User: What surface of subunit F of a bacterial V-type ATP synthase does this antibody Fv cover?
Target: MHHKIAIIGPKDAVLGFKALGLEAHSALDKDQAIETLQKLAKKTIGEEGFEKPAYAIIFIVEDLAMQIPADDYKKVSAAVMPAIVPIPGPKGTTGFGLKRISKIVEQAVGSDILGDK
Starting design: VH: EVQLQESGPSLVKPSQTLSLTCSVTGDSVTDGSWSWIRKFPGNKLEYMGYININGSTNYHPSLKSRISITRDTSKNQYYLQLNSVTTEDTATYYCARRYRGYWGQGTSVTVSS VL: DIVLTQSPATLSVTPGDSVSLSCRASQSVSNHLHWYQQKSHESPRLLIKYASTLESGIPSRFSGSGSGTDFTLSINSVETEDFGMYFCQQNSQYPDTFGGGTKLEIK

Predicted complex (target, then binder):
């Protein structure tokens, strides 16, 4: 069984990750980010009575994640799956953040591809 | 276009339960976060609470023991229940889409013997 | 709870004047401060989101500025339809809170 992986952030930060097989979701502010996060986290796949989470991992740019009220974030991230993972934004001090994001995402995608399923 | 409409009684006796309905059109109640907000005489606004897309709720601490917000996906509605009302609960009650600028027109509720 | 203090409570102006309305937060809300207009017998209307972003469909004579604890709503050349109540709202920290309002009225 193959769950999807999503990434939430500003369009410029997320669009390039489509080539890695991630669903890219644009969000400009914390309110768009939390709404998107809640929609993706509740989404299921499979037949009635046998639904499973659609996403294994949802990445979110940490600048947006930090702005989400703690109570809302805690509630959306309470389930084991999907895992909600904040990642550094692409506009770090030297572009180091973009390289780091790409590495984290590539490791998650590679791990999912290499899974025993 | 998202539209919200409040409905319910305009008069409730003290100690009873206030029950209001918000009917939502133009969006699914399961695709948004939905709020109840009230405006007291004197123009003071209070954010009473909301229900998230995933069904979890957040309530104002002062109301936590007596408020309940629920939804019905088949009717595309969400509800306010406020138990043990007093005259201090007299207000205009609004439903609203949380995180967006969509509000209902409001419904006036008077709590009086 | 984060307290939002609006001033002045009432602002009396002539159409054509330019005005500024103040909202001060008891602690930082970053840019999570929003402005609403409410005319008599109407529901609140969102004007400005995130301190300075004009909501779609709102006239450009409205603008917002500020960050942290001090915020300003400005109306350049007030029009007759602008009279009414103005509220600030924060959603940085639960529970969301509103200011006490500023009444904009004709002089």
């Amino acid at each position: 069984m193959h769950h999807k992986i999503a990434i939430i952030g500003p369009k410029d930060a997320v669009l390039g990750f489509k080539a890695l097989g991630l669903e890219a979701h644009s969000a400009l502010d914390k309110d768009q980010a939390i709404e998107t996060l809640q929609k993706l986290a509740k989404k299921t796949i499979g037949e009635e009575g046998f639904e499973k989470p659609a996403y294994a991992i949802i990445f979110i740019v940490e600048d947006l994640a930090m702005q989400i009220p703690a109570d809302d974030y805690k509630k959306v991230s309470a389930a084991v799956m999907p895992a909600i993972v904040p990642i550094p934004g692409p506009k770090g001090t030297t572009g180091f953040g973009l390289k780091r994001i790409s590495k984290i995402v590539e490791q998650a995608v590679g791990s999912d591809i290499l899974g025993d399923k | 276009e998202v539209q919200l409409q409040e409905s319910g009684p305009s008069l409730v006796k003290p100690s009873q339960t206030l029950s209001l309905t918000c009917s939502v059109t133009g969006d699914s109640v399961t695709d948004g976060s939905w709020s109840w907000i009230r405006k007291f005489p004197g123009n003071k606004l209070e954010y009473m609470g909301y229900i998230n897309i995933n069904g979890s709720t957040n309530y104002h601490p002062s109301l936590k023991s007596r408020i309940s917000i629920t939804r019905d996906t088949s009717k595309n509605q969400y509800y306010l229940q406020l138990n043990s009302v007093t005259t201090e609960d007299t207000a205009t009650y609004y439903c609203a889409r949380r995180y967006r600028g969509y509000w209902g027109q409001g419904t006036s509720v008077t709590v009086s013997s | 709870d984060i307290v939002l203090t609006q001033s002045p409570a009432t602002l009396s102006v002539t159409p054509g004047d330019s005005v500024s309305l103040s909202c001060r937060a008891s602690q930082s809300v970053s840019n999570h401060l929003h402005w609403y207009q409410q005319k008599s017998h109407e529901s609140p209307r969102l004007l400005i989101k995130y301190a300075s972003t004009l909501e779609s469909g709102i006239p450009s004579r409205f603008s917002g500025s500020g960050s942290g604890t001090d915020f300003t709503l400005s109306i350049n050349s007030v029009e007759t339809e602008d009279f009414g109540m103005y509220f600030c709202q924060q959603n940085s920290q639960y529970p969301d809170t509103f200011g006490g309002g500023t009444k904009l009225e004709i002089k």

Advisor: A mostly helical, highly charged patch. Heavy-chain loops lie over the target's Asp31 to Lys42 and reach its Asp72 and Lys75, while the light chain meets its Asp29 to Asp31 and Gln67. Numbering runs sequentially along each chain. All structures and binding outcomes here are predictions, with no measured affinities behind them.

User: True or false: changing heavy serine 33 to leucine costs some binding.

Advisor: False; it is predicted to gain binding. In CDR-H1, serine hydrogen-bonds to the target's Gln38, whereas leucine rests against it, probably covering more of the helix. Neighbouring contacts shift too, with heavy Ile53 gaining a backbone hydrogen bond to Gln38. This mutant becomes the running best.

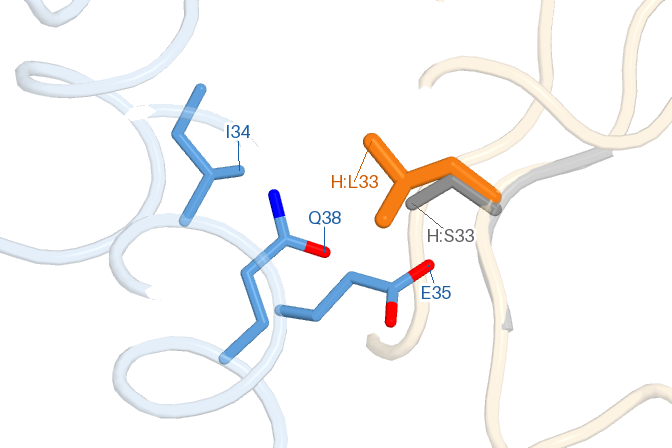
Heavy serine 33 to leucine beside Ile34, Glu35 and Gln38, with the old side chain gray, the new one orange and target residues blue. Each close-up shows one of several predicted models, with close polar atoms joined by dashes; the text follows the consensus of the predictions, so the two can differ.

User: If heavy asparagine 52 to histidine and heavy serine 56 to threonine were the only differences from the running best, would binding stay the same?

Advisor: No, it is expected to fall sharply. In CDR-H2, Asn52 hydrogen-bonds to the target's Gln38, and Ser56 grazes its Lys75. The bulkier pair may fit poorly, but the mutant has no reliable pose, and neither change can be blamed alone.

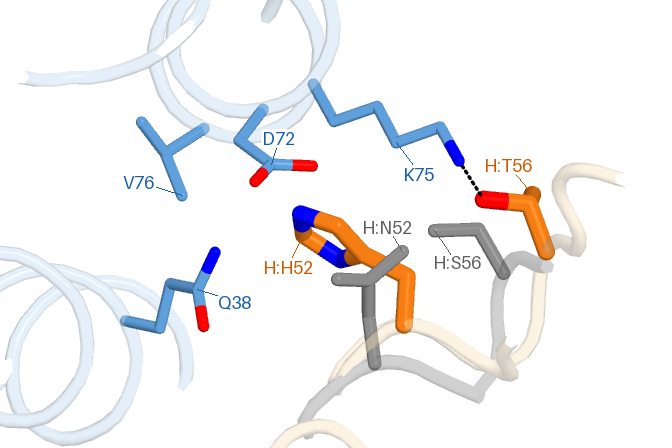
Heavy asparagine 52 to histidine and serine 56 to threonine, with the target's Gln38, Asp72 and Lys75.

User: Suppose I change heavy tyrosine 99 to isoleucine. What happens?

Advisor: Predicted binding increases. This CDR-H3 tyrosine lies against the target's Asp31 and Ile34 and hydrogen-bonds to its Asp72. Isoleucine gives up that bond and settles against Asp31 and Glu35, while heavy Arg100 switches its salt bridge from Glu35 to Asp31. A compact side chain may suit this helix better. The change is kept.

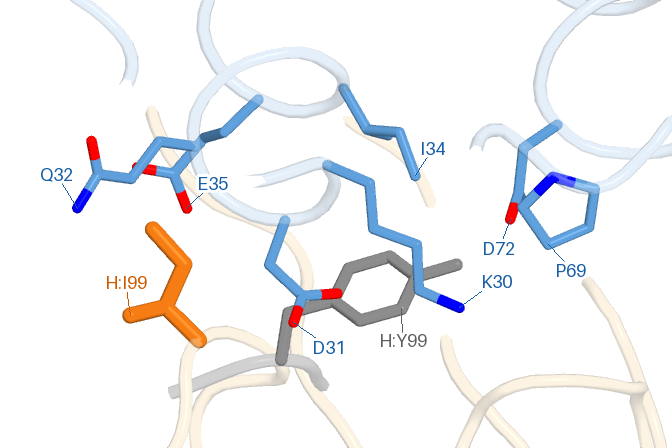
Heavy tyrosine 99 to isoleucine, near the target's Asp31, Ile34, Glu35 and Asp72.

User: Should I worry that heavy glycine 32 to glutamine might wreck binding?

Advisor: Yes, binding is predicted to worsen greatly. Gly32 in CDR-H1 only brushes the target's Glu35, and glutamine yields no dependable pose. The loop may need glycine's small size or backbone freedom.

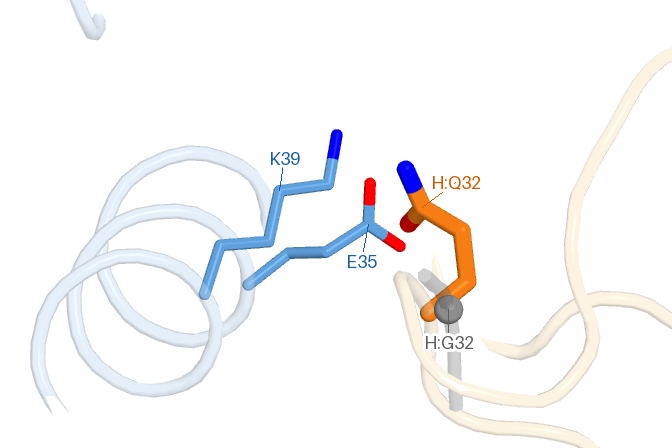
Heavy glycine 32 to glutamine, laid onto the earlier pose beside the target's Glu35 and Lys39.

User: Characterise the effect of heavy arginine 100 to lysine.

Advisor: Unfavourable: modelled binding suffers. The CDR-H3 arginine forms a salt bridge with the target's Asp31. Lysine pairs with its Glu35 instead, and heavy Ile99 loses its packing there. Positive charge alone seems insufficient, so Arg100 stays.

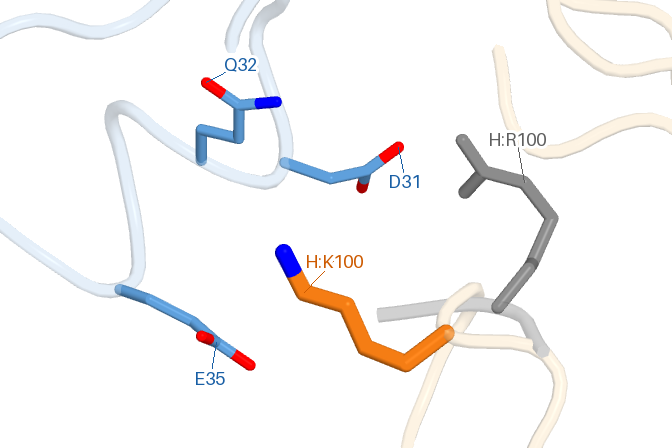
Heavy arginine 100 to lysine, with the target's Asp31, Gln32 and Glu35.

User: How does a mutant with heavy arginine 100 to asparagine and light asparagine 91 to tryptophan compare with the running best?

Advisor: It falls far short in predicted affinity, with no trustworthy pose. It removes both Arg100's salt bridge to the target's Asp31 and the side chain in CDR-L3 that hydrogen-bonds to that aspartate. Lost charge or tryptophan's bulk could each be responsible.

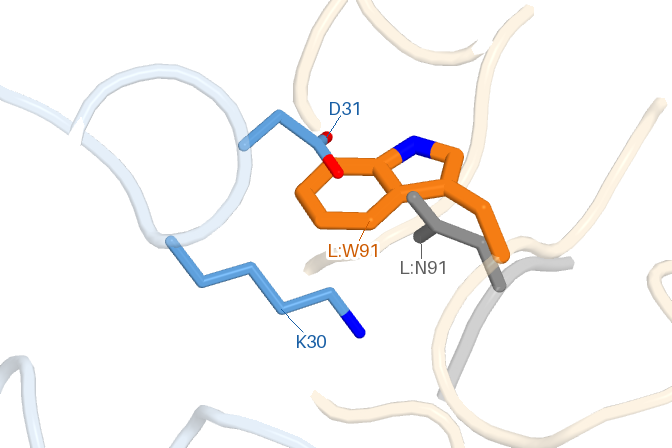
Light asparagine 91 to tryptophan, laid onto the earlier pose beside the target's Lys30 and Asp31.

User: True or false: heavy arginine 97 to tyrosine loses binding.

Advisor: True, and the computed loss is large. Arg97 in CDR-H3 forms a salt bridge with the target's Glu35, despite sitting near its positive Lys39. Tyrosine cannot be placed with confidence, suggesting that the bridge outweighs the repulsion.

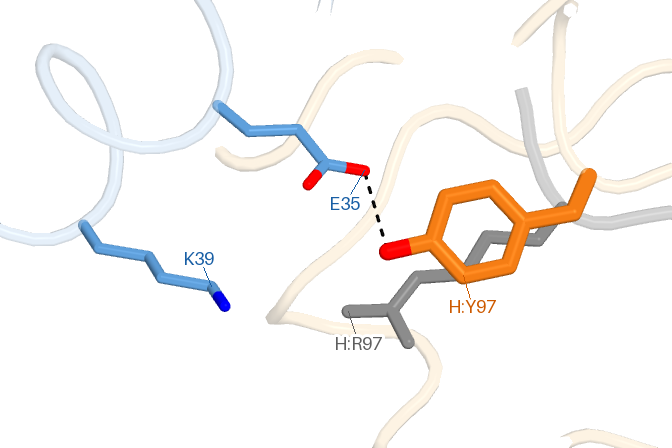
Heavy arginine 97 to tyrosine, with the target's Glu35 and Lys39.

User: With only heavy leucine 33 to isoleucine, would binding remain the same?

Advisor: Yes, about the same in the prediction. Both pack against the target's Glu35 and Gln38, and isoleucine's added backbone hydrogen bond to Glu35 brings no clear benefit. Either aliphatic shape seems to serve, and leucine stays.

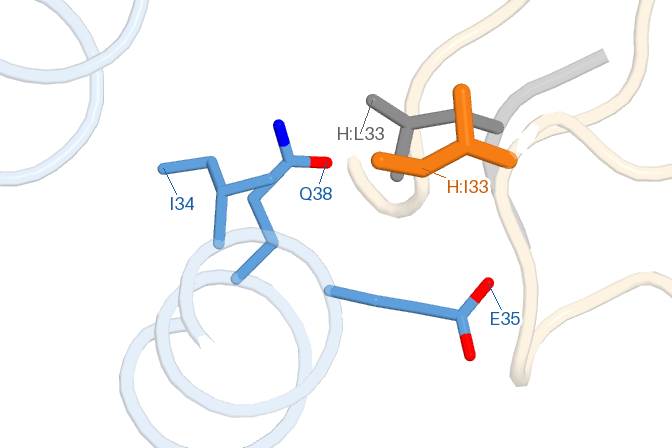
Heavy leucine 33 to isoleucine, with the target's Ile34, Glu35 and Gln38.

User: What happens if I introduce heavy threonine 30 to glutamine?

Advisor: Predicted binding stays put. Either side chain at this CDR-H1 position only skims the target's Lys42, so there is apparently little to gain or lose. Threonine remains.

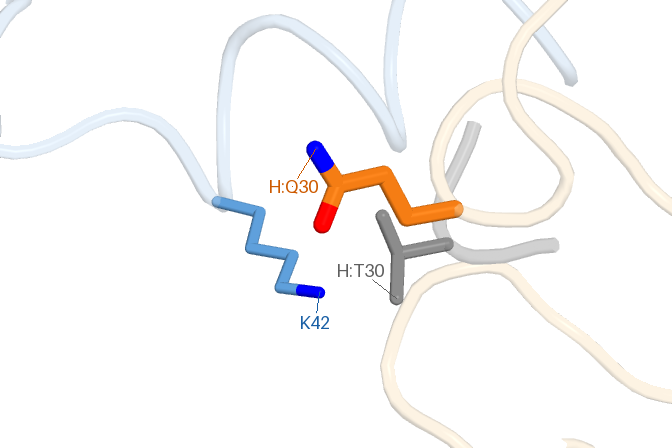
Heavy threonine 30 to glutamine, beside the target's Lys42.

User: Is light histidine 32 to tyrosine cause for concern?

Advisor: Yes, binding is expected to be much worse. The CDR-L1 histidine nestles against the target's Lys30 and Gln67, while tyrosine gives no credible pose. Its longer side chain may not fit there.

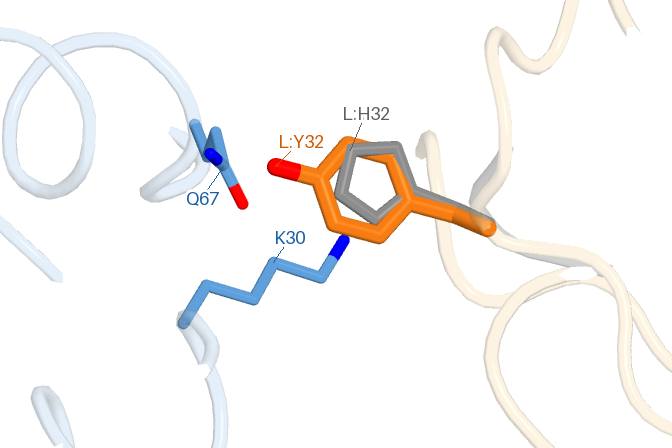
Light histidine 32 to tyrosine, laid onto the earlier pose beside the target's Lys30 and Gln67.

User: Describe the effect of heavy serine 56 to proline.

Advisor: Unfavourable: computed binding drops. Proline lies against the target's Lys75, which serine hardly reaches, so the contacts do not explain the loss. Proline may constrain CDR-H2 awkwardly. Serine stays.

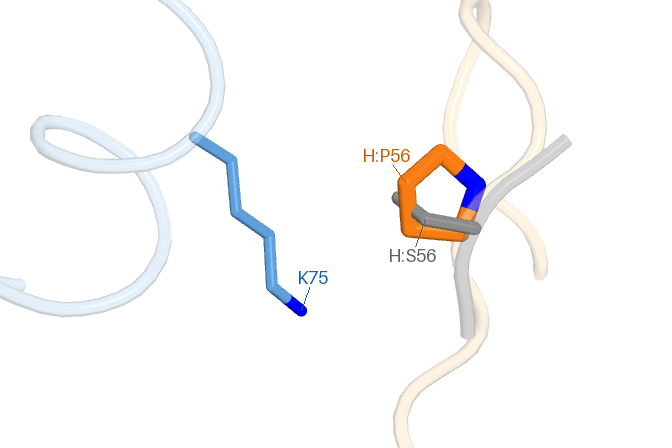
Heavy serine 56 to proline, beside the target's Lys75.

User: How does heavy isoleucine 53 to aspartate compare with the running best?

Advisor: It trails far behind in predicted affinity, with no reliable pose. From CDR-H2, Ile53 packs along the target's Glu35, Gln38, Lys39 and Lys42. Despite those lysines, aspartate probably sacrifices nonpolar contact with their long side chains and puts negative charge near Glu35.

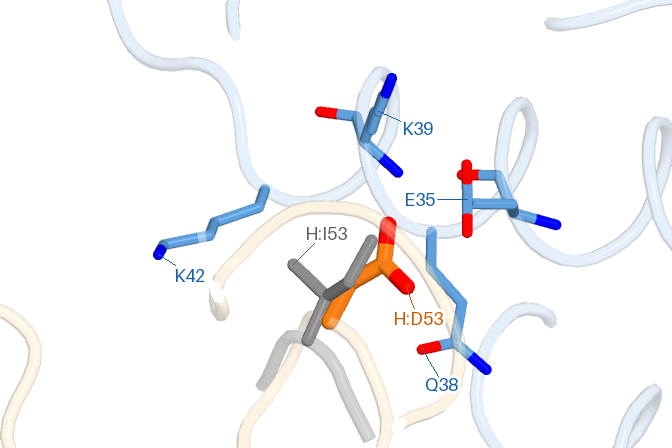
Heavy isoleucine 53 to aspartate, laid onto the earlier pose beside the target's Glu35, Gln38, Lys39 and Lys42.

User: True or false: heavy tyrosine 50 to phenylalanine costs binding.

Advisor: False; predicted binding is retained. Removing this CDR-H2 hydroxyl ends a hydrogen bond to the target's Asp72 and leaves only a glancing contact, so that bond appears dispensable. With no gain, tyrosine stays.

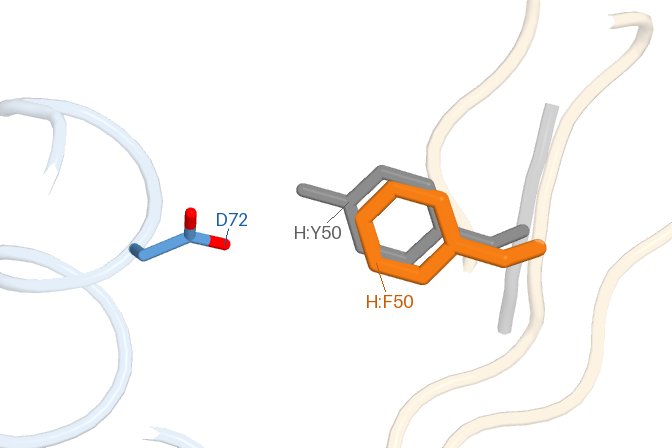
Heavy tyrosine 50 to phenylalanine, beside the target's Asp72.

User: If heavy asparagine 58 to tyrosine were the only difference, would binding hold steady?

Advisor: No, it is predicted to increase. In the running best, this CDR-H2 asparagine scarcely meets the target's Asp71 and Lys75. Tyrosine packs against its Pro69 and Asp72 and hydrogen-bonds to Asp72, plausibly thanks to its reach and hydroxyl. Elsewhere, heavy Asn52 replaces heavy Tyr50 in bonding to Asp72, and heavy Asp31 gains a salt bridge to the target's Lys42. This is the new running best.

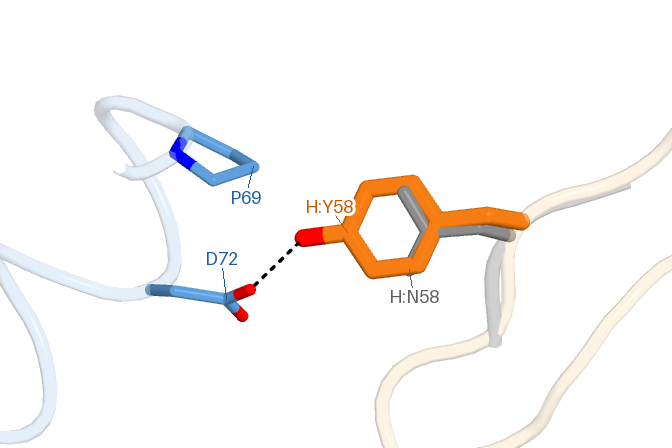
Heavy asparagine 58 to tyrosine by the target's Pro69 and Asp72, with the old binder laid onto the new pose.

User: What if I then change heavy tyrosine 58 to isoleucine?

Advisor: Modelled binding decreases steeply, and the pose becomes uncertain. Isoleucine has neither the ring that covers the target's Pro69 nor the hydroxyl to bond with its Asp72. Hydrophobicity alone seems inadequate, so Tyr58 stays.

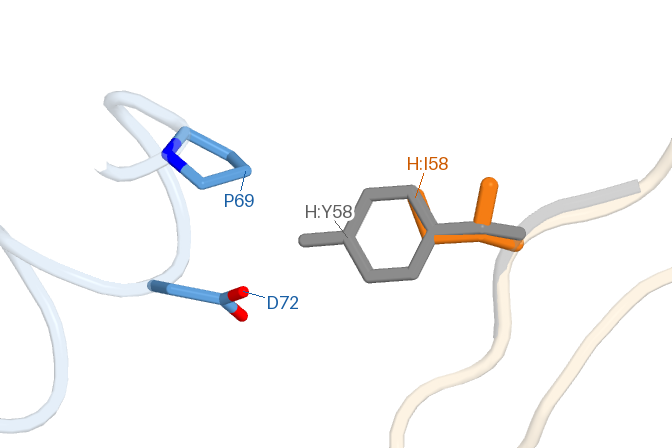
Heavy tyrosine 58 to isoleucine, laid onto the earlier pose beside the target's Pro69 and Asp72.

User: Should I worry about heavy asparagine 54 to tyrosine together with heavy arginine 98 to lysine?

Advisor: No, the pair is predicted to enhance binding. In CDR-H2, Asn54 packs only against the target's Gln38, while tyrosine also reaches its Lys75 and Val76. In CDR-H3, Lys98 keeps arginine's salt bridge to the target's Asp31 and its closeness to the like-charged Lys30. The wider packing may help, but neither change is tested alone. Both are kept.

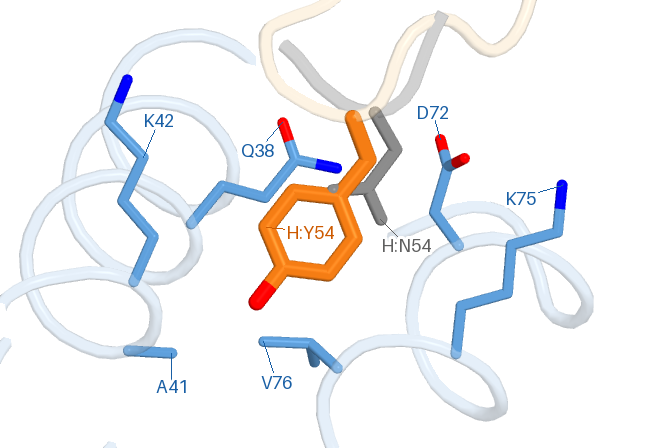
Heavy asparagine 54 to tyrosine, with the target's Gln38, Lys75 and Val76.

User: Which design comes out best overall?

Advisor: That last mutant, carrying heavy Leu33, Tyr54, Tyr58, Lys98 and Ile99. It is predicted to bind far better than the start, with a confidently modelled interface.
Final design: VH: EVQLQESGPSLVKPSQTLSLTCSVTGDSVTDGLWSWIRKFPGNKLEYMGYINIYGSTYYHPSLKSRISITRDTSKNQYYLQLNSVTTEDTATYYCARKIRGYWGQGTSVTVSS VL: DIVLTQSPATLSVTPGDSVSLSCRASQSVSNHLHWYQQKSHESPRLLIKYASTLESGIPSRFSGSGSGTDFTLSINSVETEDFGMYFCQQNSQYPDTFGGGTKLEIK

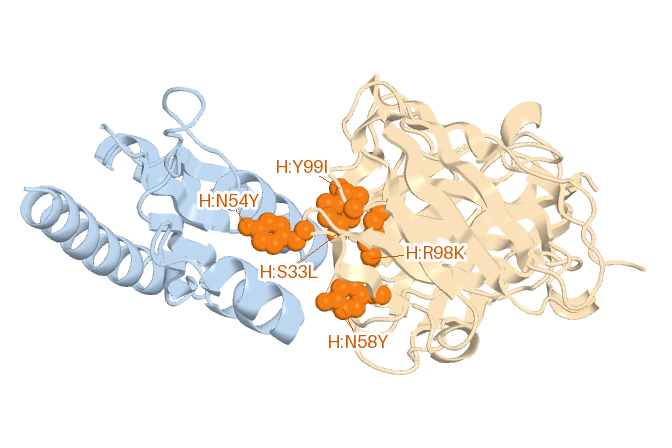
The final complex, with the target pale blue, the binder pale orange and side chains that differ from the start as orange spheres.

User: What does this target want from a binder?

Advisor: The predictions favour aliphatic side chains at heavy 33, 53 and 99, against the target's helix from Asp31 to Lys42. They favour positive partners for its acids: heavy Arg97 for Glu35, lysine or arginine at heavy 98 for Asp31, and heavy Arg100, which finally pairs with Asp29. Heavy Tyr58 suits the target's Pro69 and Asp72, and heavy Tyr54 may extend coverage to its Lys75 and Val76. Light His32, Tyr50 and Asn91 supply hydrogen bonds around the target's Leu28 to Gln32.

The heavy Tyr50 hydroxyl looks optional, and heavy 30 tolerates glutamine. The predictions argue against added bulk at heavy Gly32 or light His32, aspartate at heavy 53, proline at heavy 56, isoleucine at heavy 58, and replacing heavy Arg97 or Arg100.